The target is a protein from Chloroflexota that contains an RNA polymerase sigma-70 region 4 domain. The binder is a 113-residue nanobody, numbered sequentially along its chain rather than by an antibody scheme.

Target sequence: MSAEAIIHQCECEVCKAGLEAEIVKSHQRINLFLSRLNEPQRRWYAATLSEEGDSPSDCQLALITGLDEKTIRRGKAEMQDQLSFLPADRQRREGGGRLRAEKKTRS

Starting nanobody: DVQLQASGGGSVQAGGSLRLSCVASQNIVSMAPLGWYRQVPGSQRERVALIFFAEIYYAGSVEGRFTISRDNAKNSIYLQMNNLKPEDSAVYYCRALHGGLYWGQGTQVTVSS

Structure prediction before any mutation:
Amino acid sequence: MSAEAIIHQCECEVCKAGLEAEIVKSHQRINLFLSRLNEPQRRWYAATLSEEGDSPSDCQLALITGLDEKTIRRGKAEMQDQLSFLPADRQRREGGGRLRAEKKTRS
Amino acid sequence: DVQLQASGGGSVQAGGSLRLSCVASQNIVSMAPLGWYRQVPGSQRERVALIFFAEIYYAGSVEGRFTISRDNAKNSIYLQMNNLKPEDSAVYYCRALHGGLYWGQGTQVTVSS
Repeated sequence: MSAEAIIHQCECEVCKAGLEAEIVKSHQRINLFLSRLNEPQRRWYAATLSEEGDSPSDCQLALITGLDEKTIRRGKAEMQDQLSFLPADRQRREGGGRLRAEKKTRS
Repeated sequence: DVQLQASGGGSVQAGGSLRLSCVASQNIVSMAPLGWYRQVPGSQRERVALIFFAEIYYAGSVEGRFTISRDNAKNSIYLQMNNLKPEDSAVYYCRALHGGLYWGQGTQVTVSS
């Protein structure tokens, strides 16, 4: 219903067919969690789903999560880097944040 | 038009082991859900094990004794069956979901006490 969170419905072949309840439930639980996350948190969480052996491909993660493959690859790279280049705020830190914060503070 | 070829069945004594193999005709094992099912005459097919990427599920009756695995290079899945019991006797089938349901031919497993 409209009061429920908007939760991506997994488009992988299993979930579309409805054949394997455990997989359907697993992917529904993943998407429930994603519905509570912001943009970078979603791609970082999706990356954790690929850290175990025999992980889903980027294409399969896209079907499961609703994120595009480019977003998934970005999340994987960021997690492999230990998030060292992505500061705690979600704004772009490249090129701008410190200068703008300094101007606001002095005014 | 996926073709699946199951093999490895046979007769063993209770407590013994068997390993089933299923080879797919197309390169689908790395990406499609595959599983092992079994059927005794007069009963519905029972899912024994399922593998889909890192997700693995077993029927409660075989958990701890059976292990599903895959070899992407050989486009195959396996079912290692340890500590077999007479109630494991059945025809075993592999199944793939890849644009449709595809079943392999059955392979008989018979466990005698």

The site spans helices and neighbouring loops. At the start, the binder's CDR3 lies against target Glu13, Val14 and Leu19, while its CDR2 runs from target Cys12 and Ile23 to the loop around Pro56. Binder Arg47 and Arg95 form salt bridges with target Glu20, and Arg47 also pairs with Glu22.

All structures and effects here are computed, and none has been confirmed by experiment. Each step makes one swap in the binder and is compared with the reference, the best design up to that point.

Step 1 changes phenylalanine 52 to tyrosine in CDR2, where the ring rests on target Cys12, Val14 and Ile23. Computed binding goes up, and this design becomes the reference. Tyr52 keeps those contacts, reaches target His27 and hydrogen bonds to Gln60. The likely benefit is a polar tip added without disturbing the ring's nonpolar fit.

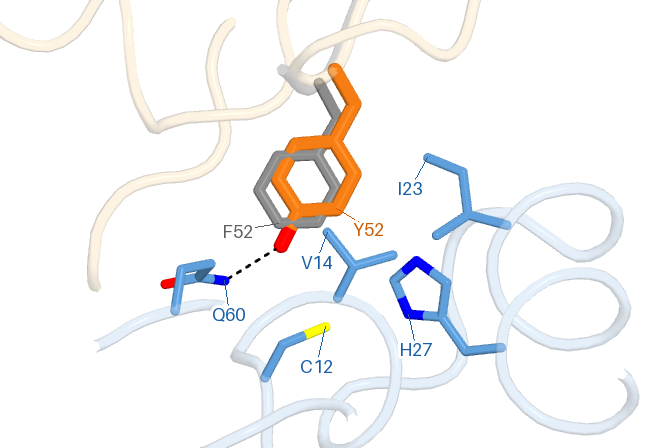
Phenylalanine 52 to tyrosine, with the old side chain in gray, the new one in orange, and target Cys12, Val14, Ile23, His27 and Gln60 in blue. In every panel, a dashed line is a polar contact in that particular model; the text counts only contacts that most of the models share.

Step 2 swaps alanine 54 to tryptophan. This CDR2 alanine meets the target through a backbone-to-backbone hydrogen bond with Asp54. The variant ranks higher and is carried forward. The hydrogen bond is gone, but the indole lies against target Ile30, Leu49, Pro56 and Ile64. Covering this hydrophobic patch, which a methyl group cannot reach, probably outweighs the loss.

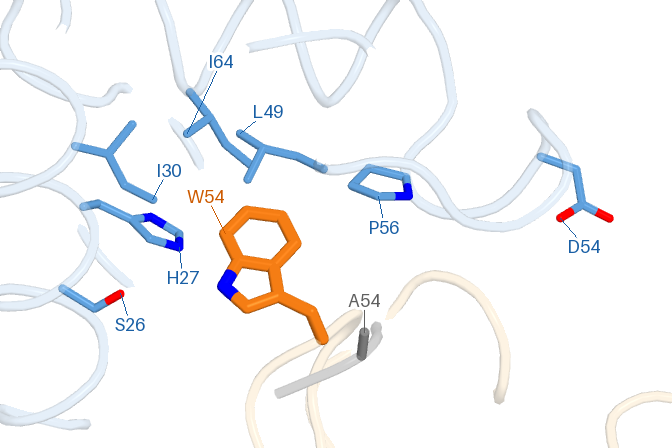
Alanine 54 to tryptophan, shown with target Ile30, Leu49, Asp54, Pro56 and Ile64.

Step 3 takes phenylalanine 53 to tyrosine, at a CDR2 position touching target Ser55, Pro56, Gln60 and Ile64. Predicted binding is weaker. Tyr53 keeps the other contacts but loses Ile64, and so does binder Trp54. The hydroxyl may be unwelcome beside that nonpolar residue, shifting both rings away from it.

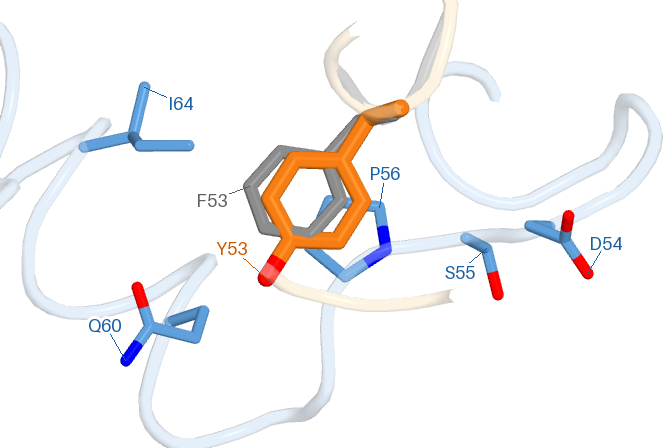
Phenylalanine 53 to tyrosine, beside target Ser55, Pro56, Gln60 and Ile64.

Step 4 changes phenylalanine 53 to threonine, replacing the ring that spans target Ser55, Pro56, Gln60 and Ile64. The design ranks lower. Thr53 touches only Pro56, although binder Met31 gains a contact with target Gln60. A short, partly polar side chain seems unable to cover the same surface.

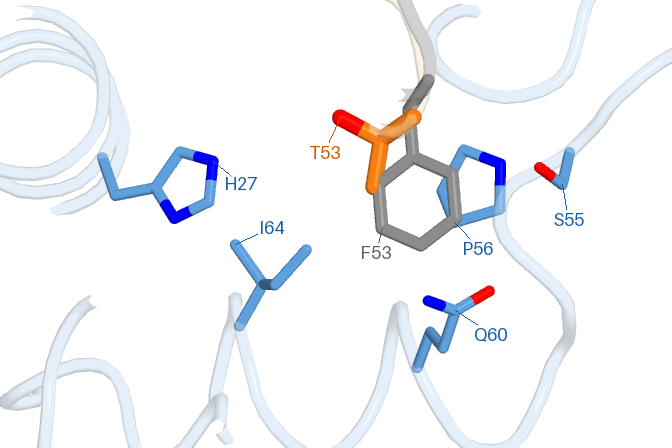
Phenylalanine 53 to threonine, with target Ser55, Pro56, Gln60 and Ile64.

Step 5 is tyrosine 52 to valine. In the current reference, the tyrosine sits on target Cys12, Val14 and Ile23, without its earlier hydrogen bond to Gln60. Computed binding goes down sharply. The variant cannot be placed reliably on the target, so its contacts are unknown. Valine is hydrophobic, but is presumably too short to fill in for the ring.

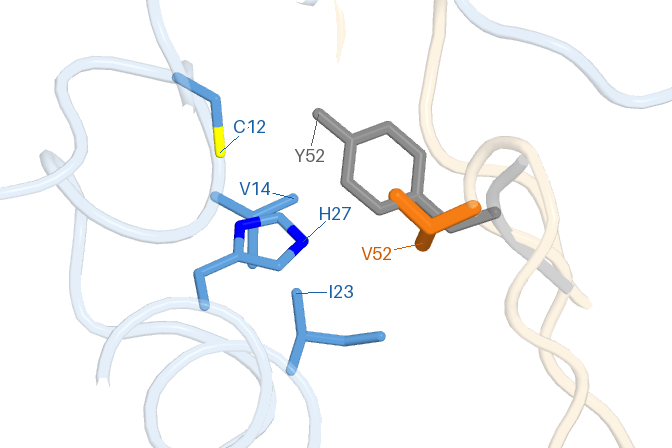
Tyrosine 52 to valine, near target Cys12, Val14, Ile23 and His27.

Step 6 swaps tyrosine 52 to lysine, at the same contact with target Cys12, Val14 and Ile23. The variant is a far poorer predicted binder. Its placement is also too uncertain to interpret. Lysine has length, but a flexible, charged chain is probably a poor substitute for a flat ring on this nonpolar surface.

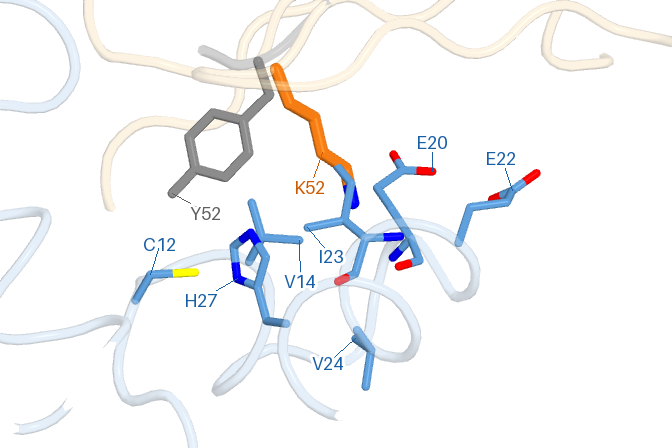
Tyrosine 52 to lysine, with the variant laid onto the earlier design's pose near target Cys12, Val14, Ile23 and His27.

Step 7 changes leucine 101 to glutamate in CDR3, where the leucine only grazes target Leu19. Predicted binding is essentially unchanged, and the reference stays. Glu101 makes no lasting contact with the target. Elsewhere, binder Arg70 gains a salt bridge to target Glu51, binder Tyr37 loses its hydrogen bond to target Glu20, and binder Leu97 slips off target Glu13 and Val14. These shifts may offset one another, and position 101 itself appears peripheral.

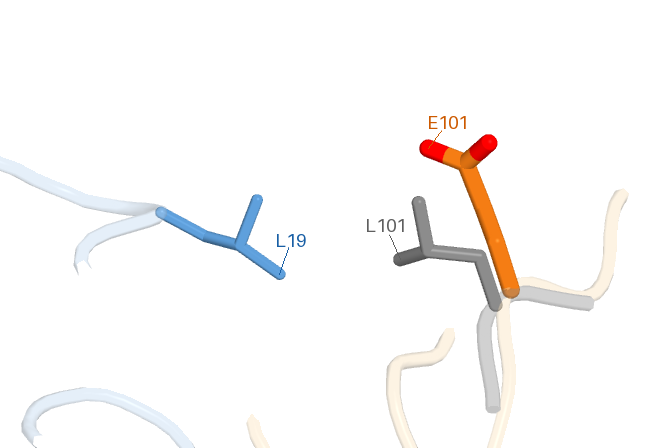
Leucine 101 to glutamate, next to target Leu19.

Step 8 takes tyrosine 52 to tryptophan, enlarging the ring that lies on target Cys12, Val14 and Ile23. The predicted effect is strongly negative. Trp52 keeps those partners and adds target His27, so the contacts do not explain the drop. Together with valine and lysine, the result suggests a space suited to a six-membered ring, where the wider indole may fit awkwardly.

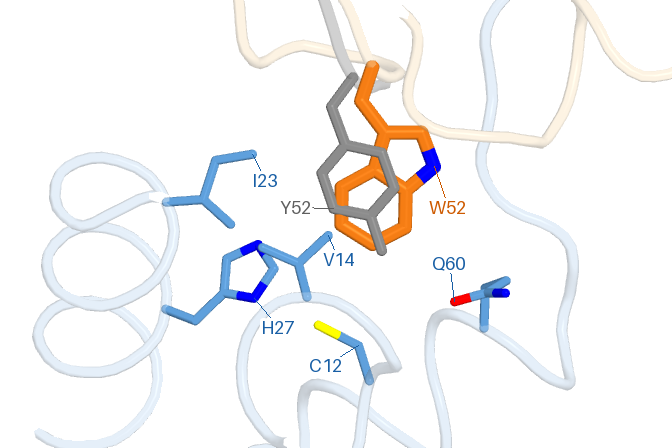
Tyrosine 52 to tryptophan, among target Cys12, Val14, Ile23, His27 and Gln60.

Step 9 swaps tryptophan 54 to glutamate, replacing the indole that covers target Ile30, Leu49, Pro56 and Ile64. The design ranks far lower. Glu54 lies against target Asp54 and Ser55 instead, and binder Glu55 loses its contact with target Ile23. The likely cost is twofold: the hydrophobic patch is vacated, and a negative charge now sits beside an aspartate.

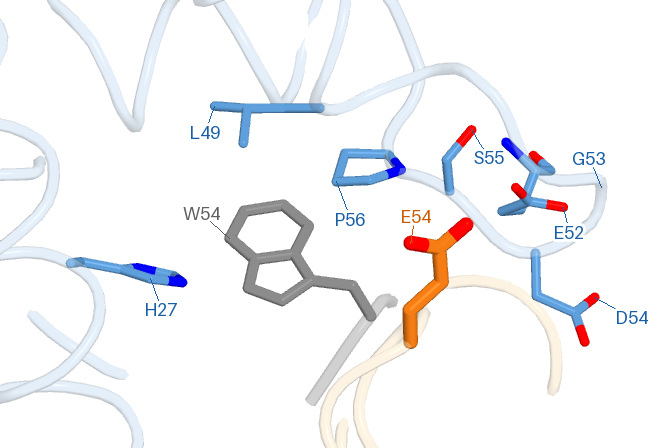
Tryptophan 54 to glutamate, with target Leu49, Asp54, Ser55 and Pro56.

Step 10 is tyrosine 57 to glycine, at a CDR2 position whose ring leans on target Glu22 and Ile23. Computed binding goes down. Gly57 only brushes Glu22 and misses Ile23. The lost cover over this helix is a plausible cause, though glycine could also loosen the backbone.

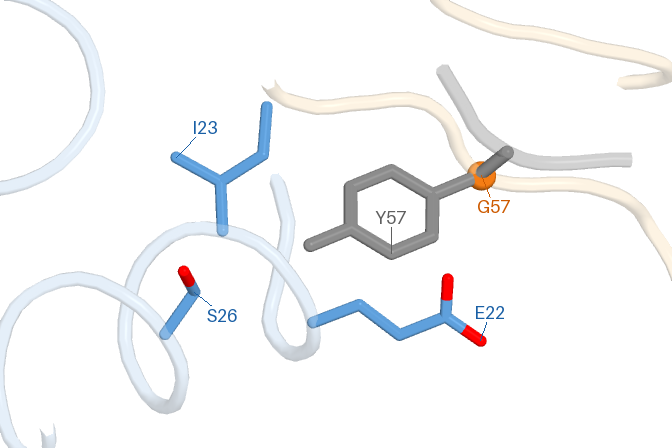
Tyrosine 57 to glycine, beside target Glu22, Ile23 and Ser26.

Step 11 changes leucine 50 to glycine in CDR2, where the leucine presses against target Glu20 and Ile23. Predicted binding is much weaker. Gly50 has no stable contact with the target, and the hydrogen bond from binder Tyr37 to target Glu20 disappears. Removing the side chain probably leaves a gap and unsettles the polar contacts next to it.

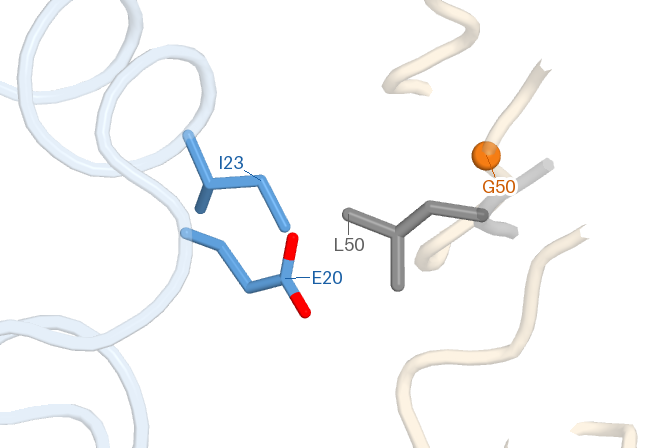
Leucine 50 to glycine, facing target Glu20 and Ile23.

Step 12 swaps leucine 50 to methionine, at the same contact with target Glu20 and Ile23. The variant ranks lower, though the loss is smaller than with glycine. Met50 touches the same residues, so the contacts alone give no reason. Hydrophobic bulk seems to count here, and branched leucine may fit more snugly than a flexible, straight chain.

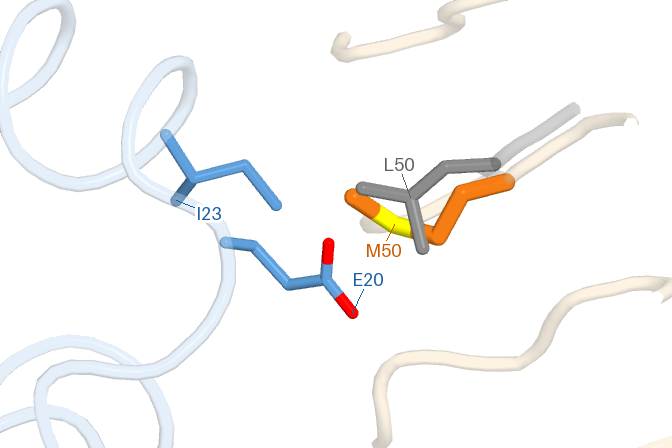
Leucine 50 to methionine, facing target Glu20 and Ile23.

Step 13 takes phenylalanine 53 to glutamine, removing the ring from target Ser55, Pro56, Gln60 and Ile64. The predicted effect is negative. Like threonine, Gln53 retains only Pro56. Every replacement tried here is more polar and loses Ile64, which suggests that a fully nonpolar ring suits this spot.

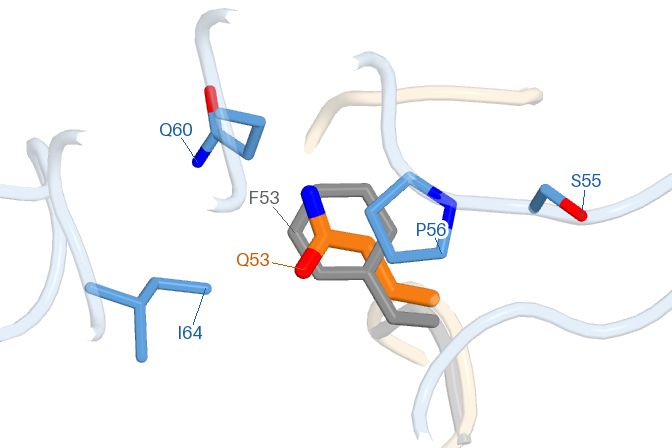
Phenylalanine 53 to glutamine, with target Ser55, Pro56, Gln60 and Ile64.

Step 14 changes tyrosine 57 to serine, where the ring contacts target Glu22 and Ile23. The result is a poorer predicted binder. Ser57 makes only glancing contact with Glu22. Serine has a hydroxyl and is less flexible than glycine, yet it also loses, pointing to the missing ring as the shared cause.

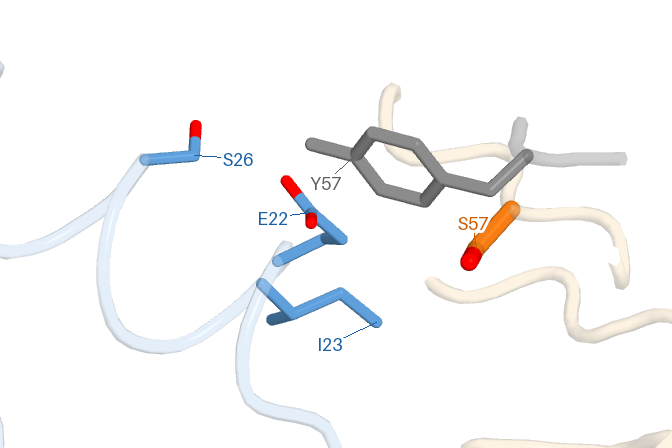
Tyrosine 57 to serine, beside target Glu22, Ile23 and Ser26.

Step 15 swaps leucine 97 to phenylalanine in CDR3, where the leucine rests on target Glu13, Val14 and Leu19. Predicted binding is stronger, and the variant becomes the reference. Phe97 keeps these contacts and extends to target Ala17. The broader ring probably covers more of this shallow, largely nonpolar surface.

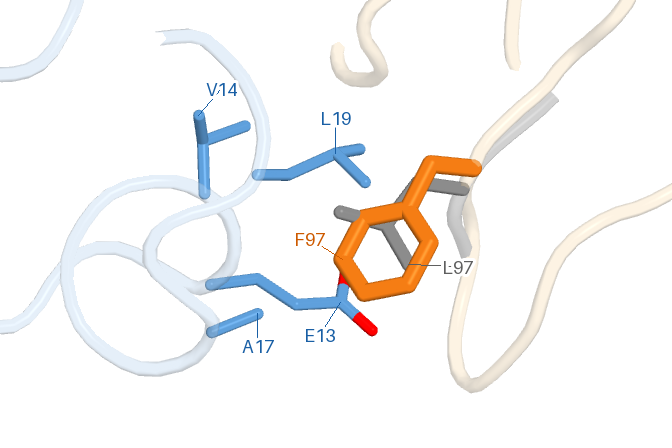
Leucine 97 to phenylalanine, against target Glu13, Val14, Ala17 and Leu19.

Step 16 returns tryptophan 54 to alanine. In this reference the indole touches target His27 as well as Ile30, Leu49, Pro56 and Ile64. Computed binding goes down. Ala54 regains the backbone hydrogen bond to target Asp54, binder Arg70 forms a salt bridge with that aspartate, and binder Tyr52 again bonds to target Gln60. However, binder Ser30 and Met31 in CDR1 lose backbone hydrogen bonds to target Ser55 and Gln60, respectively, and binder Phe53 leaves target Ile64. The polar gains apparently cannot replace the indole and the arrangement it supports.

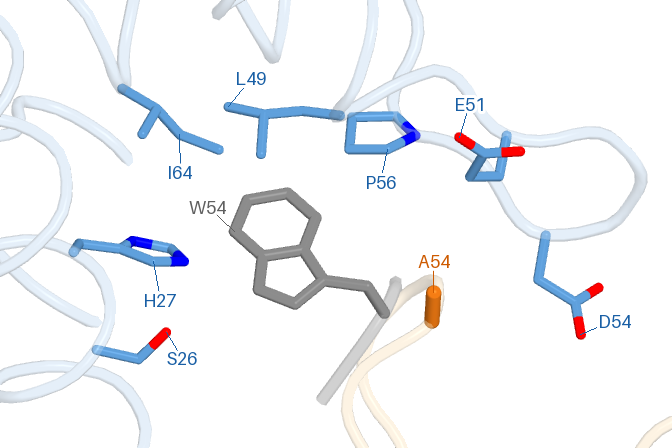
Tryptophan 54 to alanine, with target His27, Leu49, Asp54, Pro56 and Ile64.

Step 17 changes tryptophan 54 to methionine, again at the contact with target His27, Ile30, Leu49, Pro56 and Ile64. The design ranks lower. Met54 lies against target Glu51 and Asp54 instead, while binder Arg70 and Asn72 also engage that aspartate. As with alanine, the CDR1 backbone hydrogen bonds are lost and binder Phe53 leaves target Ile64. Hydrophobicity alone seems insufficient, and the patch probably needs a broad, rigid side chain.

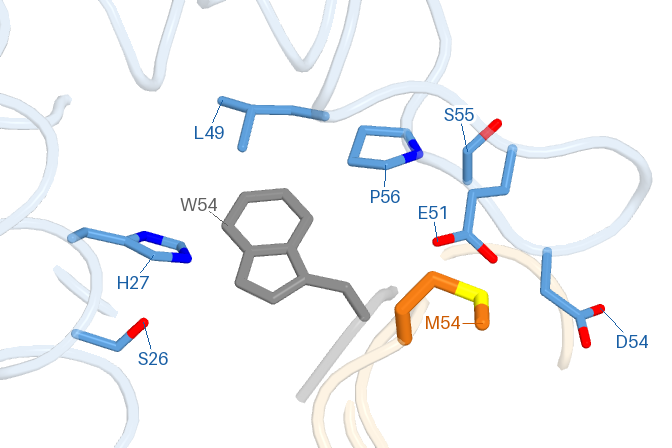
Tryptophan 54 to methionine, with target His27, Leu49, Glu51, Asp54 and Pro56.

The best design overall is the reference from step 15, which combines phenylalanine 52 to tyrosine, alanine 54 to tryptophan and leucine 97 to phenylalanine. It ranks far higher than the starting nanobody, and its interface is predicted with confidence.

Final nanobody: DVQLQASGGGSVQAGGSLRLSCVASQNIVSMAPLGWYRQVPGSQRERVALIYFWEIYYAGSVEGRFTISRDNAKNSIYLQMNNLKPEDSAVYYCRAFHGGLYWGQGTQVTVSS

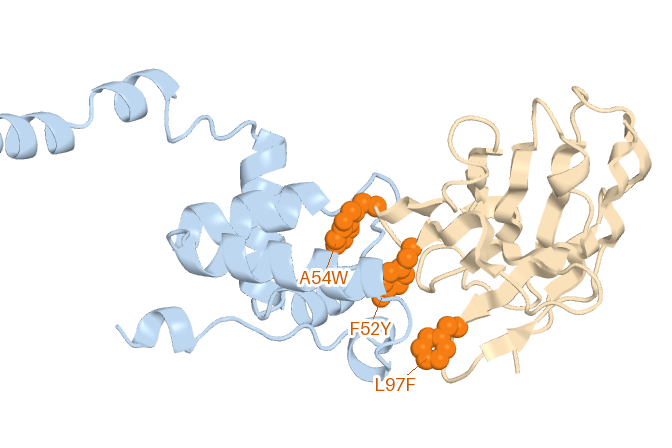
The whole final complex, with the target in pale blue, the binder in pale orange and the side chains that differ from the start as orange spheres.

Against this target, the predictions favor well-fitted aromatic side chains, mostly in CDR2. Binder position 52 does best with tyrosine over target Cys12, Val14 and Ile23, with phenylalanine next. Position 54 favors tryptophan on the patch around target Ile30, Leu49, Pro56 and Ile64, and position 53 favors phenylalanine reaching Ile64 beside it. Leucine at 50 and tyrosine at 57 are preferred along target Glu20, Glu22 and Ile23. In CDR3, phenylalanine at 97 is favored over target Val14, Ala17 and Leu19, while position 101 tolerates glutamate.

Polar contacts persist around this core from start to finish, though no step tests them directly. Binder Tyr37, Arg47 and Arg95 hold target Glu20, binder Glu55 bonds to target Ser26 and His27, and the backbone of binder Gly99 bonds to target Glu13.

The predictions argue against shrinking positions 50, 52, 54 or 57, adding polarity at 53, and placing lysine at 52 or glutamate at 54. They also disfavor tryptophan at 52 and methionine at 50 or 54, so shape appears to matter as much as size or hydrophobicity.